Target: DUF433 domain-containing protein from Hymenobacter (possibly one domain of it): MVITENCLWGQPRLENRRLAVGDIVSQIDINSTIYEALQDYEITLQQARQALHYCRTLQCVKDKPIKFCHNCTLRVQQEGEADGDEQDNWKRADRLFREYFP
Starting binder, a nanobody numbered sequentially along its chain: QVQLQESGGGLVQAGGSLRLSCAASGRISSIERIGWFRKAPGKEREFVAAILWKTGSIYYADSVKGRFAFSRDNAKNTVYLQMNSLKPEDTAVYYCVAEVRDYYYGYGYDYDDYWGQGTQVTVSS

Predicted starting complex, target first:
Amino acid sequence: MVITENCLWGQPRLENRRLAVGDIVSQIDINSTIYEALQDYEITLQQARQALHYCRTLQCVKDKPIKFCHNCTLRVQQEGEADGDEQDNWKRADRLFREYFP
Amino acid sequence: QVQLQESGGGLVQAGGSLRLSCAASGRISSIERIGWFRKAPGKEREFVAAILWKTGSIYYADSVKGRFAFSRDNAKNTVYLQMNSLKPEDTAVYYCVAEVRDYYYGYGYDYDDYWGQGTQVTVSS
Repeated sequence: MVITENCLWGQPRLENRRLAVGDIVSQIDINSTIYEALQDYEITLQQARQALHYCRTLQCVKDKPIKFCHNCTLRVQQEGEADGDEQDNWKRADRLFREYFP
Repeated sequence: QVQLQESGGGLVQAGGSLRLSCAASGRISSIERIGWFRKAPGKEREFVAAILWKTGSIYYADSVKGRFAFSRDNAKNTVYLQMNSLKPEDTAVYYCVAEVRDYYYGYGYDYDDYWGQGTQVTVSS
């Protein structure tokens, strides 16, 4: 039930899984409901809640240069694509969290 | 299932330049990101620069921003690290590293890291 950044690239993932927080956040609303995602990813409701909360509160390690997910620009802006809209994972995570865990 | 071959290291005076190359072969379509780490004697391994393969987004460690430039040649499946304004503190073995997907999402998605052999960069005063 714990999110860890203890890996080579520092990408937040479920402990004892290689399933990244960014993967969980990006797929729930696009391809399935949260409950379908629980089955597809073989995760618990609590694990999904923790992943969404982790991302929406920006708990990932600050000031690291490594971009943790494809859509998150908060950590590196030098050579990346400009954005800041609904495509950011943390904004998406906040919307989903508020929807499913009010 | 991904092989990485680095080249371009060497000895250079402070203020000089070197260009590192990393040629990727094998299952390169499964690369999620590729980049450079370095290891100096007595120090922990340090991230240098990387590219997210799908988006093309490039990012750098603060210690090298403005001095190093990362680029990619898709036709040759090769990434480059142009290192300018080199300092003695840049002395290290530089490793090319690729994060590779083994499964698509929804089946216990798995990422592996593949390492090159390393190439020595030595910056003299």

The structures and binding effects described here are all calculated; none comes from an experiment.

## Variant 1: I58K + V97L

Q: The starting binder is the first reference. Its predicted placement on the target is too uncertain to assign contacts to Ile58 (CDR2) or Val97 (CDR3). One change swaps a greasy side chain for a positive one; the other lengthens a greasy one. What is the predicted effect?

A: It is negative, and the reference stays. The new pose is just as uncertain, so contacts cannot explain the loss. Lys58 brings a charge where Ile58 had none, a possible cost, but the two changes are not separated.

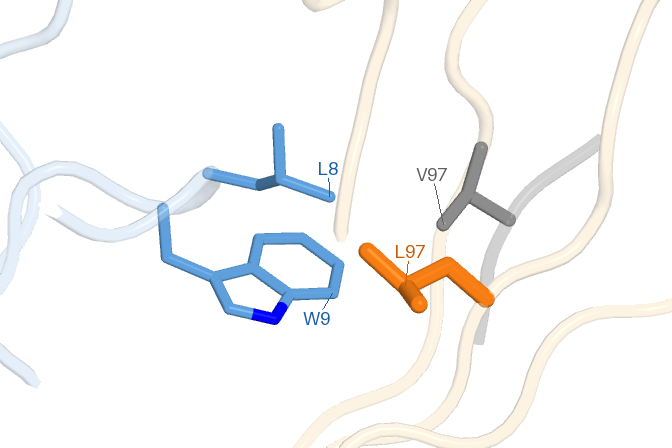
Close-up of V97L, with the old side chain gray, the new one orange and the target's Leu8 and Trp9 blue. Here and below, any dashes link polar atoms that lie close in one sampled model; some don't hold up in repeat predictions, and the text doesn't count them.

## Variant 2: I58L + Y109F

Q: Ile58 becomes its isomer Leu, and Tyr109 in CDR3 loses its hydroxyl. Neither old residue has a contact that can be trusted. Does the pair matter?

A: It is predicted to be tolerated, with no real difference from the reference, which is kept. Both changes are conservative, which may be why so little moves. No dependable contacts appear.

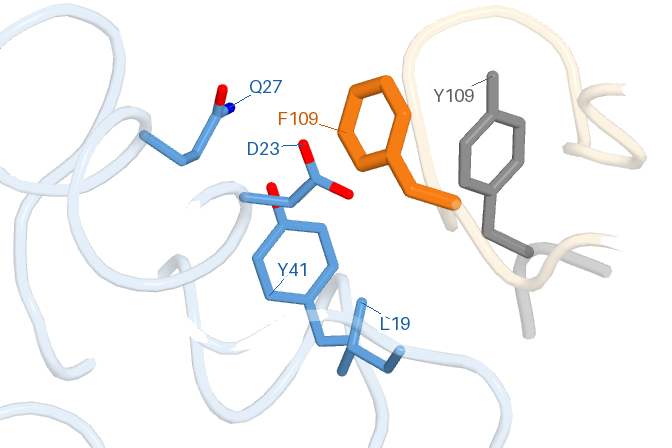
Close-up of Y109F, with the target's Leu19, Asp23, Gln27 and Tyr41.

## Variant 3: S57T + G106S

Q: Ser57 (CDR2) gains a methyl group, and Gly106 (CDR3) gains a small polar side chain. The old contacts are again undefined. Better, worse or level?

A: Level: the score barely separates the two designs, and the reference stands. Both additions are small, which fits a muted response, though the uncertain pose offers no contacts to check this against.

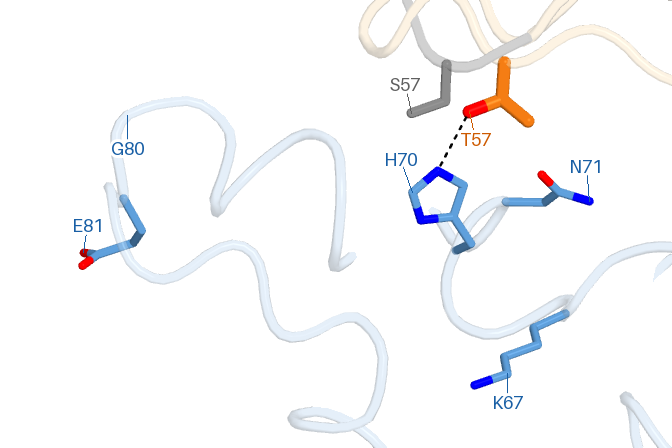
Close-up of S57T, with the target's Lys67, His70, Asn71, Gly80 and Glu81.

## Variant 4: Y59R + D113Y

Q: Tyr59 (CDR2) gives way to a positive side chain, while Asp113 (CDR3) trades its negative charge for an aromatic ring. Neither has a reliable contact beforehand. How does the pair fare?

A: This variant is inferior by the score, so the reference is unchanged. The new residues have no reliable contacts either. The binder loses one negative charge and gains one positive, but which change hurts is unknown.

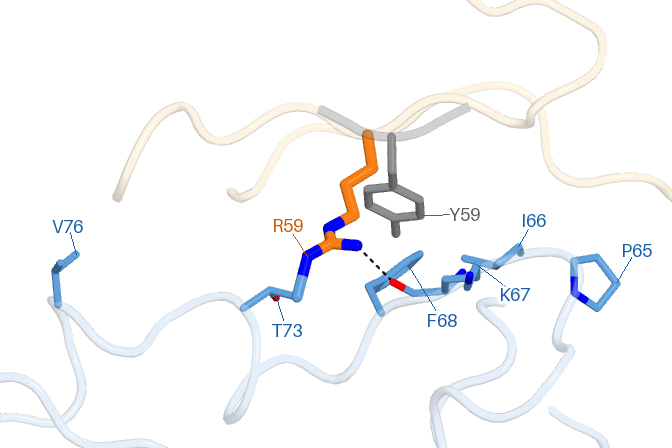
Close-up of Y59R, with the target's Pro65, Ile66, Lys67, Phe68, Thr73 and Val76.

## Variant 5: R33I + Y105W

Q: Arg33 (CDR1) becomes a greasy Ile, and Tyr105 (CDR3) a larger aromatic. Nothing firm can be said about what either old residue touches. What follows?

A: No meaningful change is predicted, and the reference remains. Ile33 now packs against the target's Trp9, a natural pairing of nonpolar surfaces, while Trp105 finds no lasting partner. That one contact does not lift the prediction.

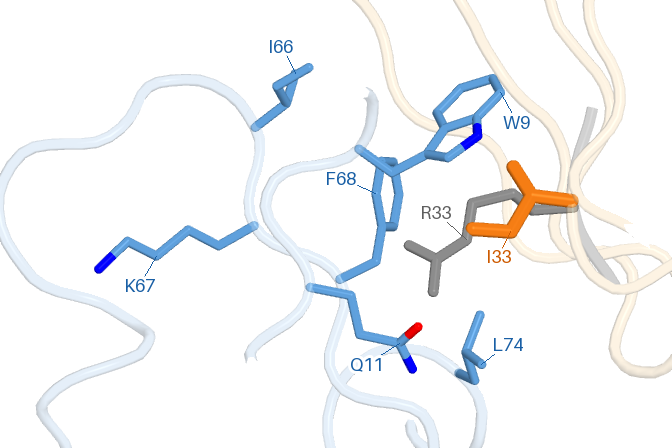
Close-up of R33I, with the target's Trp9, Gln11, Ile66, Lys67, Phe68 and Leu74.

## Variant 6: Y59S + Y109E

Q: Two tyrosines without defined contacts are replaced, one by a small polar residue and one by an acid. Is binding predicted to shift?

A: Hardly at all; the reference is retained. The side chain of Ser59 hydrogen-bonds to the backbone of the target's Pro65 and Lys67. Glu109 lies against Arg17 and Arg18 and forms a salt bridge with Arg17, as opposite charges allow. Why these contacts bring no gain is not clear.

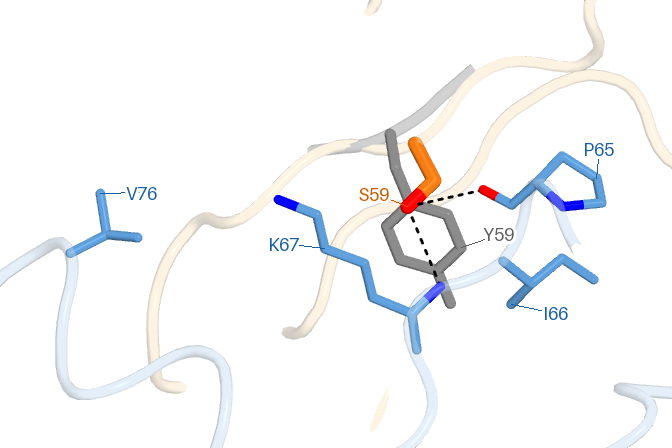
Close-up of Y59S, with the target's Pro65, Ile66, Lys67 and Val76.

## Variant 7: G35Y + D113M

Q: Gly35 (CDR1), which has no side chain, receives a bulky ring, and Asp113 becomes a nonpolar Met. The old contacts are undefined. What is the outcome?

A: The pair is predicted to be damaging, and the reference holds. No new contacts can be assigned. Bulk at a glycine position may be hard to fit, but the loss of Asp113 could equally be responsible.

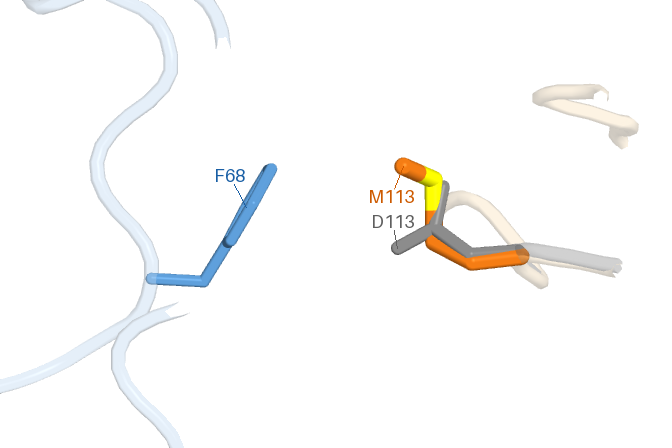
Close-up of D113M, with the old binder laid onto the new pose and the target's Phe68 drawn.

## Variant 8: V97R + Y111W

Q: Val97 becomes a long, charged Arg, and Tyr111, also in CDR3, becomes Trp. Neither starts with a contact that can be read. Gain or loss?

A: A predicted loss; the reference is not replaced. The pose stays unsettled. Arg is much larger than Val and charged, so it may suit this position poorly, but Y111W is not tested separately.

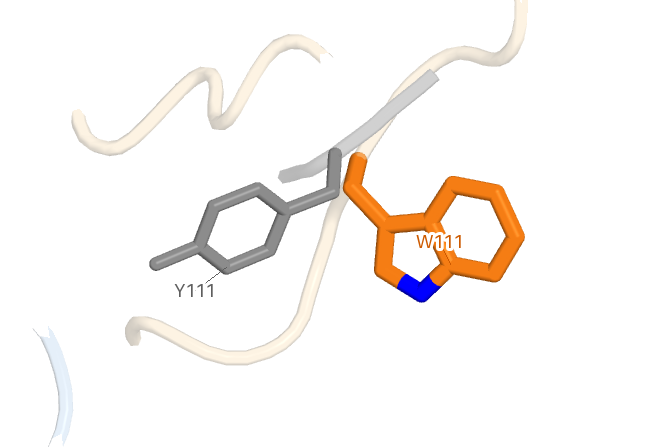
Close-up of Y111W, with the old binder laid onto the new pose and no target residue near enough to draw.

## Variant 9: G35L + D113N

Q: Gly35 receives a branched greasy side chain, and Asp113 keeps its approximate shape but loses its charge. No prior contacts are defined. How does this compare?

A: It is predicted to diminish binding, and the reference carries on. Asn is nearly the size of Asp, so if position 113 contributes to the loss, charge is the likelier reason. The contacts are too uncertain to confirm it.

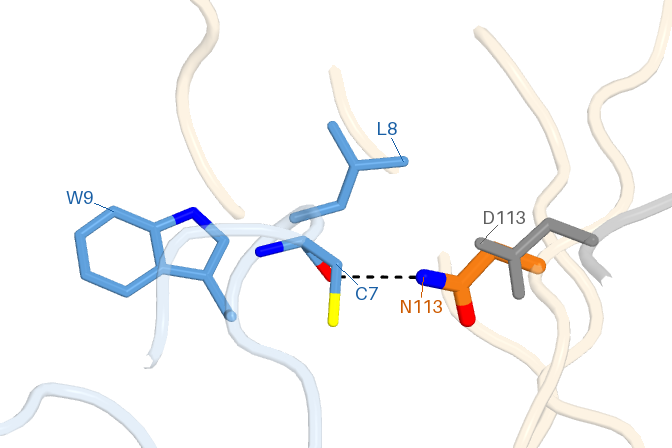
Close-up of D113N, with the target's Cys7, Leu8 and Trp9.

## Variant 10: Y59K + D113Y

Q: Tyr59 becomes a flexible positive residue, and Asp113 again becomes Tyr. The old contacts are still unknown. What does the score say?

A: The variant is inferior, and the reference stays in place. As with Y59R + D113Y, a positive charge replaces Tyr59 while a negative one disappears from position 113. No reliable contact shows which matters.

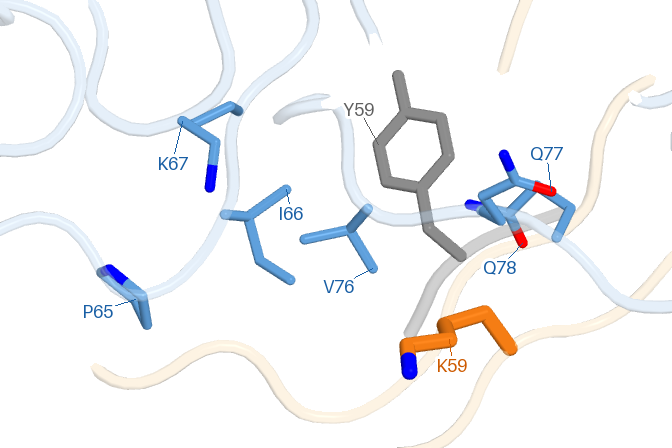
Close-up of Y59K, with the target's Pro65, Ile66, Lys67, Val76, Gln77 and Gln78.

## Variant 11: Y59F + E99N + G106N

Q: Tyr59 loses only its hydroxyl, Glu99 (CDR3) loses its charge, and Gly106 gains a polar side chain. None has a defined contact. Is the trio tolerated?

A: No, the predicted effect is negative, and the reference is kept. Three changes at once and no settled pose leave the cause open.

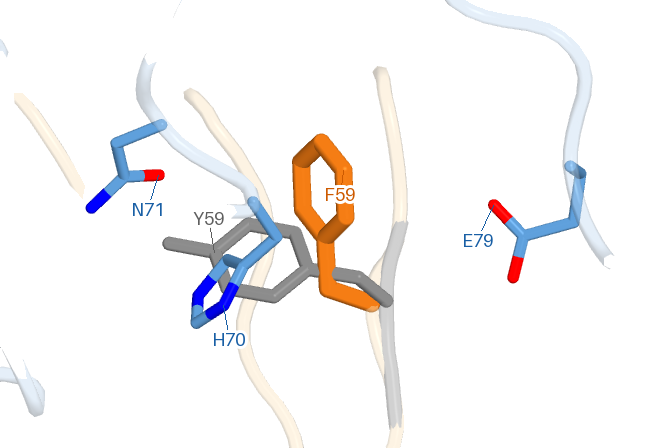
Close-up of Y59F, with the old binder laid onto the new pose and the target's His70, Asn71 and Glu79.

## Variant 12: G35I + I58R

Q: Gly35 becomes a branched Ile, and Ile58 a positive Arg. The old residues have no dependable contacts. Which way does the prediction go?

A: Downward: the pair is predicted to be damaging, and the reference survives. Added bulk at 35 and added charge at 58 are both plausible problems, but no contacts can decide between them.

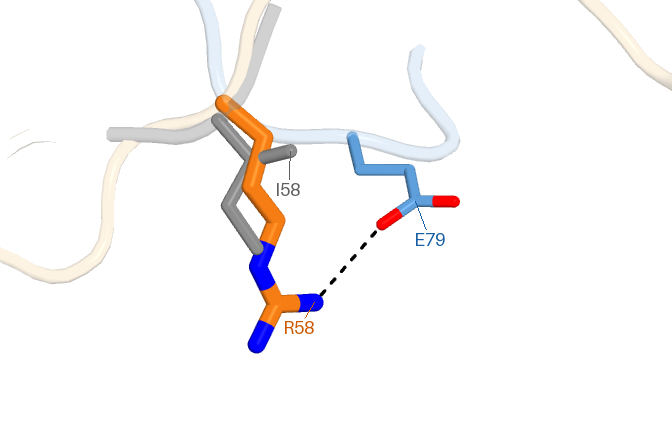
Close-up of I58R, with the old binder laid onto the new pose and the target's Glu79.

## Variant 13: Y109P + D110E

Q: Tyr109 becomes a compact, rigid Pro, and its CDR3 neighbor Asp110 keeps its charge on a longer side chain. Neither has a trustworthy contact beforehand. What happens?

A: The pair is predicted to be highly advantageous, and this variant becomes the new reference. Pro109 packs on the target's Leu19, Asp23 and Tyr41. Glu110 forms salt bridges with Arg17 and Arg18 and lies against Arg18. The longer acid may reach these arginines better, but the gain belongs to the pair.

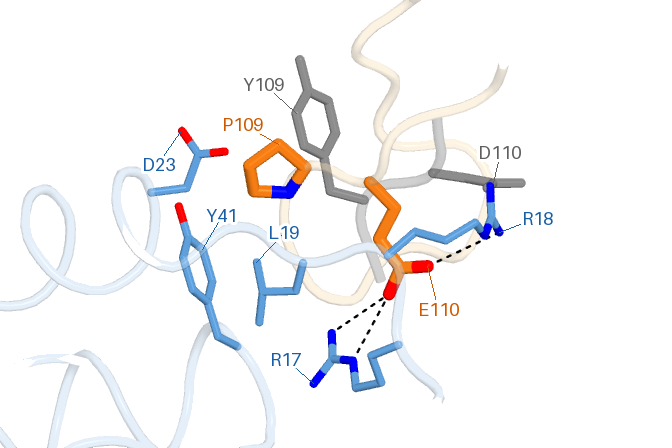
Close-up of Y109P + D110E, with the target's Arg17, Arg18, Leu19, Asp23 and Tyr41.

## Variant 14: R101K + Y111E

Q: In the new reference, Arg101 (CDR3) has a salt bridge with the target's Asp23. Tyr111 packs on Gln11, Arg13, Ala20 and Asp23; its side chain hydrogen-bonds to Asp23 and its backbone to Arg18. What do Lys101 and Glu111 do?

A: They are predicted to diminish binding, so the reference is unchanged. Lys101 keeps the salt bridge with Asp23, but Glu111 has no lasting contact. The pose shifts, and the salt bridges Glu99–Arg13 and Glu110–Arg18 disappear. Glu111 lacks the ring of Tyr and would bring a negative charge towards Asp23, a likely handicap.

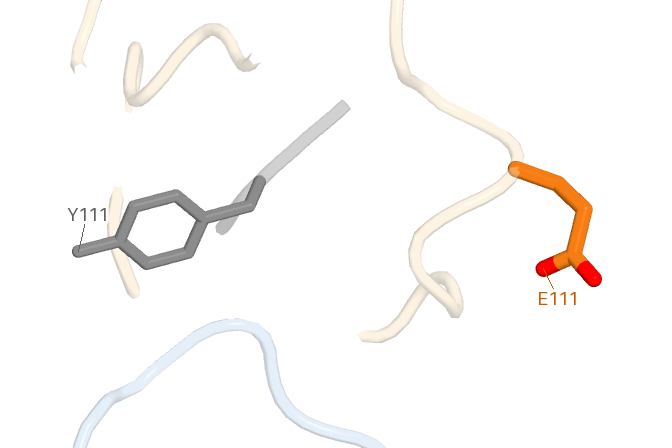
Close-up of Y111E, with the old binder laid onto the new pose and no target residue near enough to draw.

## Variant 15: Y111F + D113T

Q: Tyr111 has the contacts just described. Asp113 packs on the target's Leu8 and hydrogen-bonds to Trp9. Phe111 keeps the ring without the hydroxyl; Thr113 is uncharged. How costly is this?

A: Very: a large predicted loss, and the reference stays. Phe111 keeps its backbone bonds to Arg18 and packs on Arg13 and Arg18, but it cannot make the side-chain bond to Asp23. Thr113 only grazes Leu8 and Trp9. The pose shifts: Phe47 and Ala50 gain contact with Trp9, while Glu99 loses Arg13 and Tyr107 loses Glu42. The missing hydroxyl may contribute, but D113T is not separated from it.

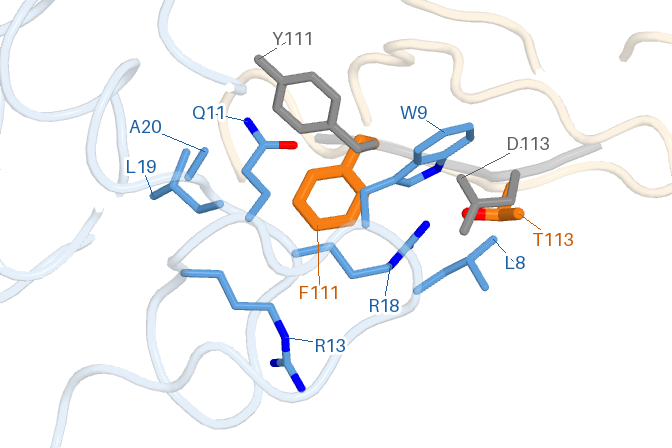
Close-up of Y111F + D113T, with the target's Leu8, Trp9, Gln11, Arg13, Arg18, Leu19 and Ala20.

## Variant 16: T55W + V97R

Q: Thr55 (CDR2) makes only slight contact with the target's Gly80, whereas Val97 packs on Leu8 and Trp9. They become a large aromatic and a charged Arg. What is predicted?

A: A large loss; the reference is retained. No dependable pose remains, so no new contacts can be named. Placing a charge where Val97 met nonpolar Leu8 and Trp9 is a likely problem, though T55W may share the blame.

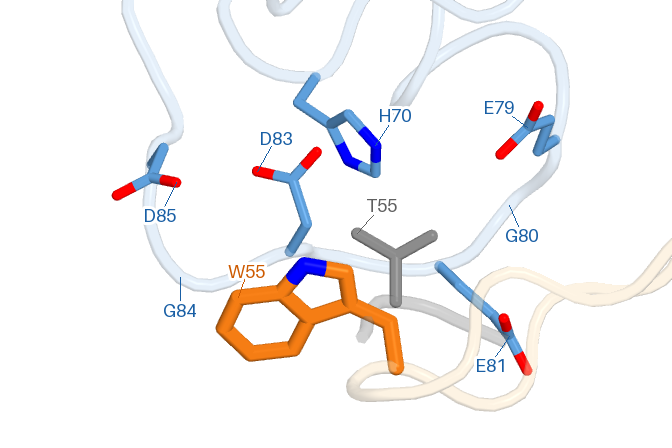
Close-up of T55W, with the target's His70, Glu79, Gly80, Glu81, Asp83, Gly84 and Asp85.

## Variant 17: L52E + E99I

Q: Leu52 (CDR2) has no lasting contact. Glu99 packs on the target's Trp9 and has a salt bridge with Arg13. One position gains an acid and the other gives one up. Does the exchange pay?

A: Yes: it is superior by the score and becomes the new reference. Glu52 hydrogen-bonds to His70, and Ile99 packs on Leu8 and Trp9. Arg33 gains a bond to Gln11, while Glu110 loses its salt bridge with Arg18. A nonpolar Ile suits Leu8 and Trp9, which may outweigh the lost Arg13 bridge, but the changes are untested singly.

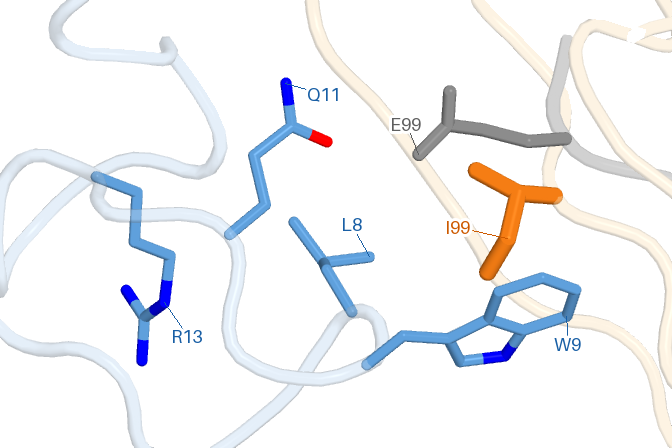
Close-up of E99I, with the target's Leu8, Trp9, Gln11 and Arg13.

## Variant 18: R101Y + Y111R

Q: Arg101 still pairs with the target's Asp23. Tyr111 packs on Leu8, Gln11, Ala20 and Asp23, with its side chain bonded to Asp23 and its backbone to Arg18. What if the two residues trade identities?

A: The predicted loss is large, and the reference stands. Tyr101 has no lasting contact. Arg111 takes over a salt bridge with Asp23 but packs only on Leu8, and Arg33 loses its bond to Gln11. The charge pair survives in a new place, so the lost packing is a likelier cause.

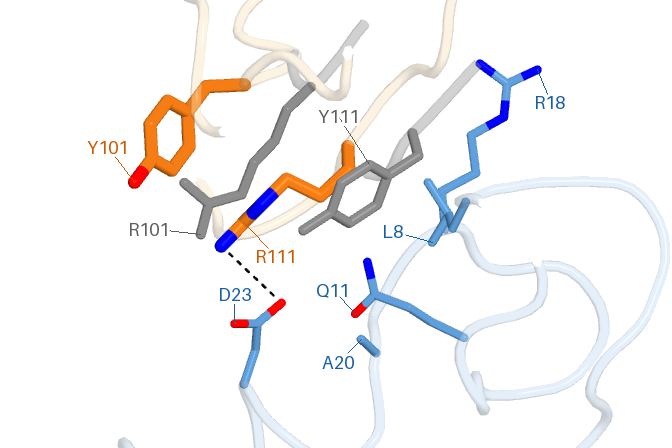
Close-up of Y111R + R101Y, with the target's Leu8, Gln11, Arg18, Ala20 and Asp23.

## Variant 19: T55Y + S57G + Y107R

Q: Thr55 and Ser57 have no lasting contacts. Tyr107 (CDR3) packs on the target's Tyr41 and Glu42, and its backbone hydrogen-bonds to Arg17. What does the trio do?

A: It is predicted to boost binding and becomes the reference. Tyr55 packs on His70; Gly57 touches nothing steadily. Arg107 keeps the backbone bond to Arg17, adds one between backbones with Asp40, and forms a salt bridge with Glu42. It also sits near Arg17, a like charge. The Glu42 pairing probably helps, but the credit is shared.

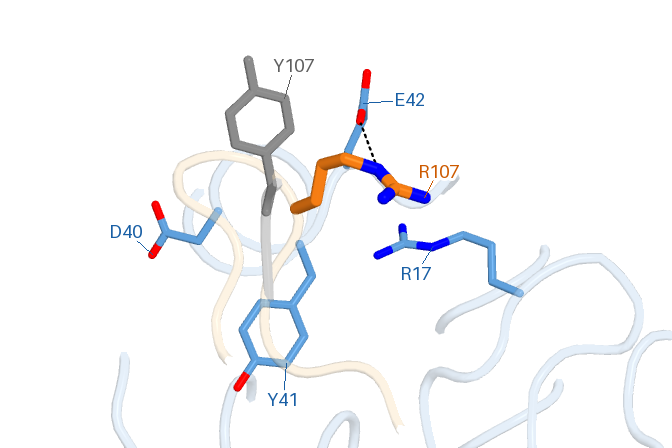
Close-up of Y107R, with the target's Arg17, Asp40, Tyr41 and Glu42.

## The overall best

Variant 19 is the best design overall, with a large predicted gain over the starting binder and a confidently predicted interface.

Final binder: QVQLQESGGGLVQAGGSLRLSCAASGRISSIERIGWFRKAPGKEREFVAAIEWKYGGIYYADSVKGRFAFSRDNAKNTVYLQMNSLKPEDTAVYYCVAIVRDYYYGRGPEYDDYWGQGTQVTVSS

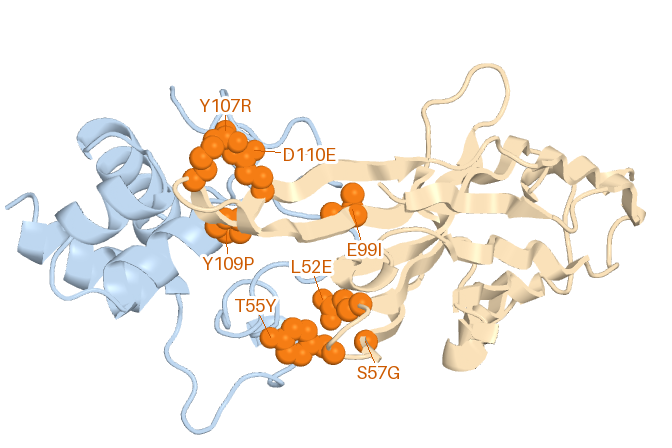
The whole final complex, with the target pale blue, the binder pale orange and the side chains that differ from the start as orange spheres.

## What this target wants from a binder

Q: Which positions carry the predicted interface, and what does each need?

A: Around the target's Leu8, Trp9, Pro65 and Ile66, the predictions favor nonpolar side chains: Val97, Ile99, Phe37, Phe47 and Ala50, with Tyr59 on Ile66. Arg33 also works here, packing on Trp9, Ile66 and Phe68 while bonding to Gln11 and the backbone of Leu8.

Arg17 and Arg18 call for acids, supplied by Glu110, Asp112 and Asp113. Asp23 and Glu42 call for positive charge, supplied by Arg101 and Arg107. Pro109 fits against Leu19, Asp23 and Tyr41, and Tyr55 packs on His70. Tyr111 combines a ring that packs on Leu8, Gln11 and Ala20 with a hydroxyl that bonds to Gln11 and Asp23.

Q: What is best avoided?

A: The predictions disfavor every replacement tried at Tyr111 (Trp, Glu, Phe, Arg) and at Asp113 (Tyr, Met, Asn, Thr), as well as any side chain at Gly35, Arg at 97 and positive charge at 58 or 59. Each of these came with another change, so they are cautions rather than proven causes.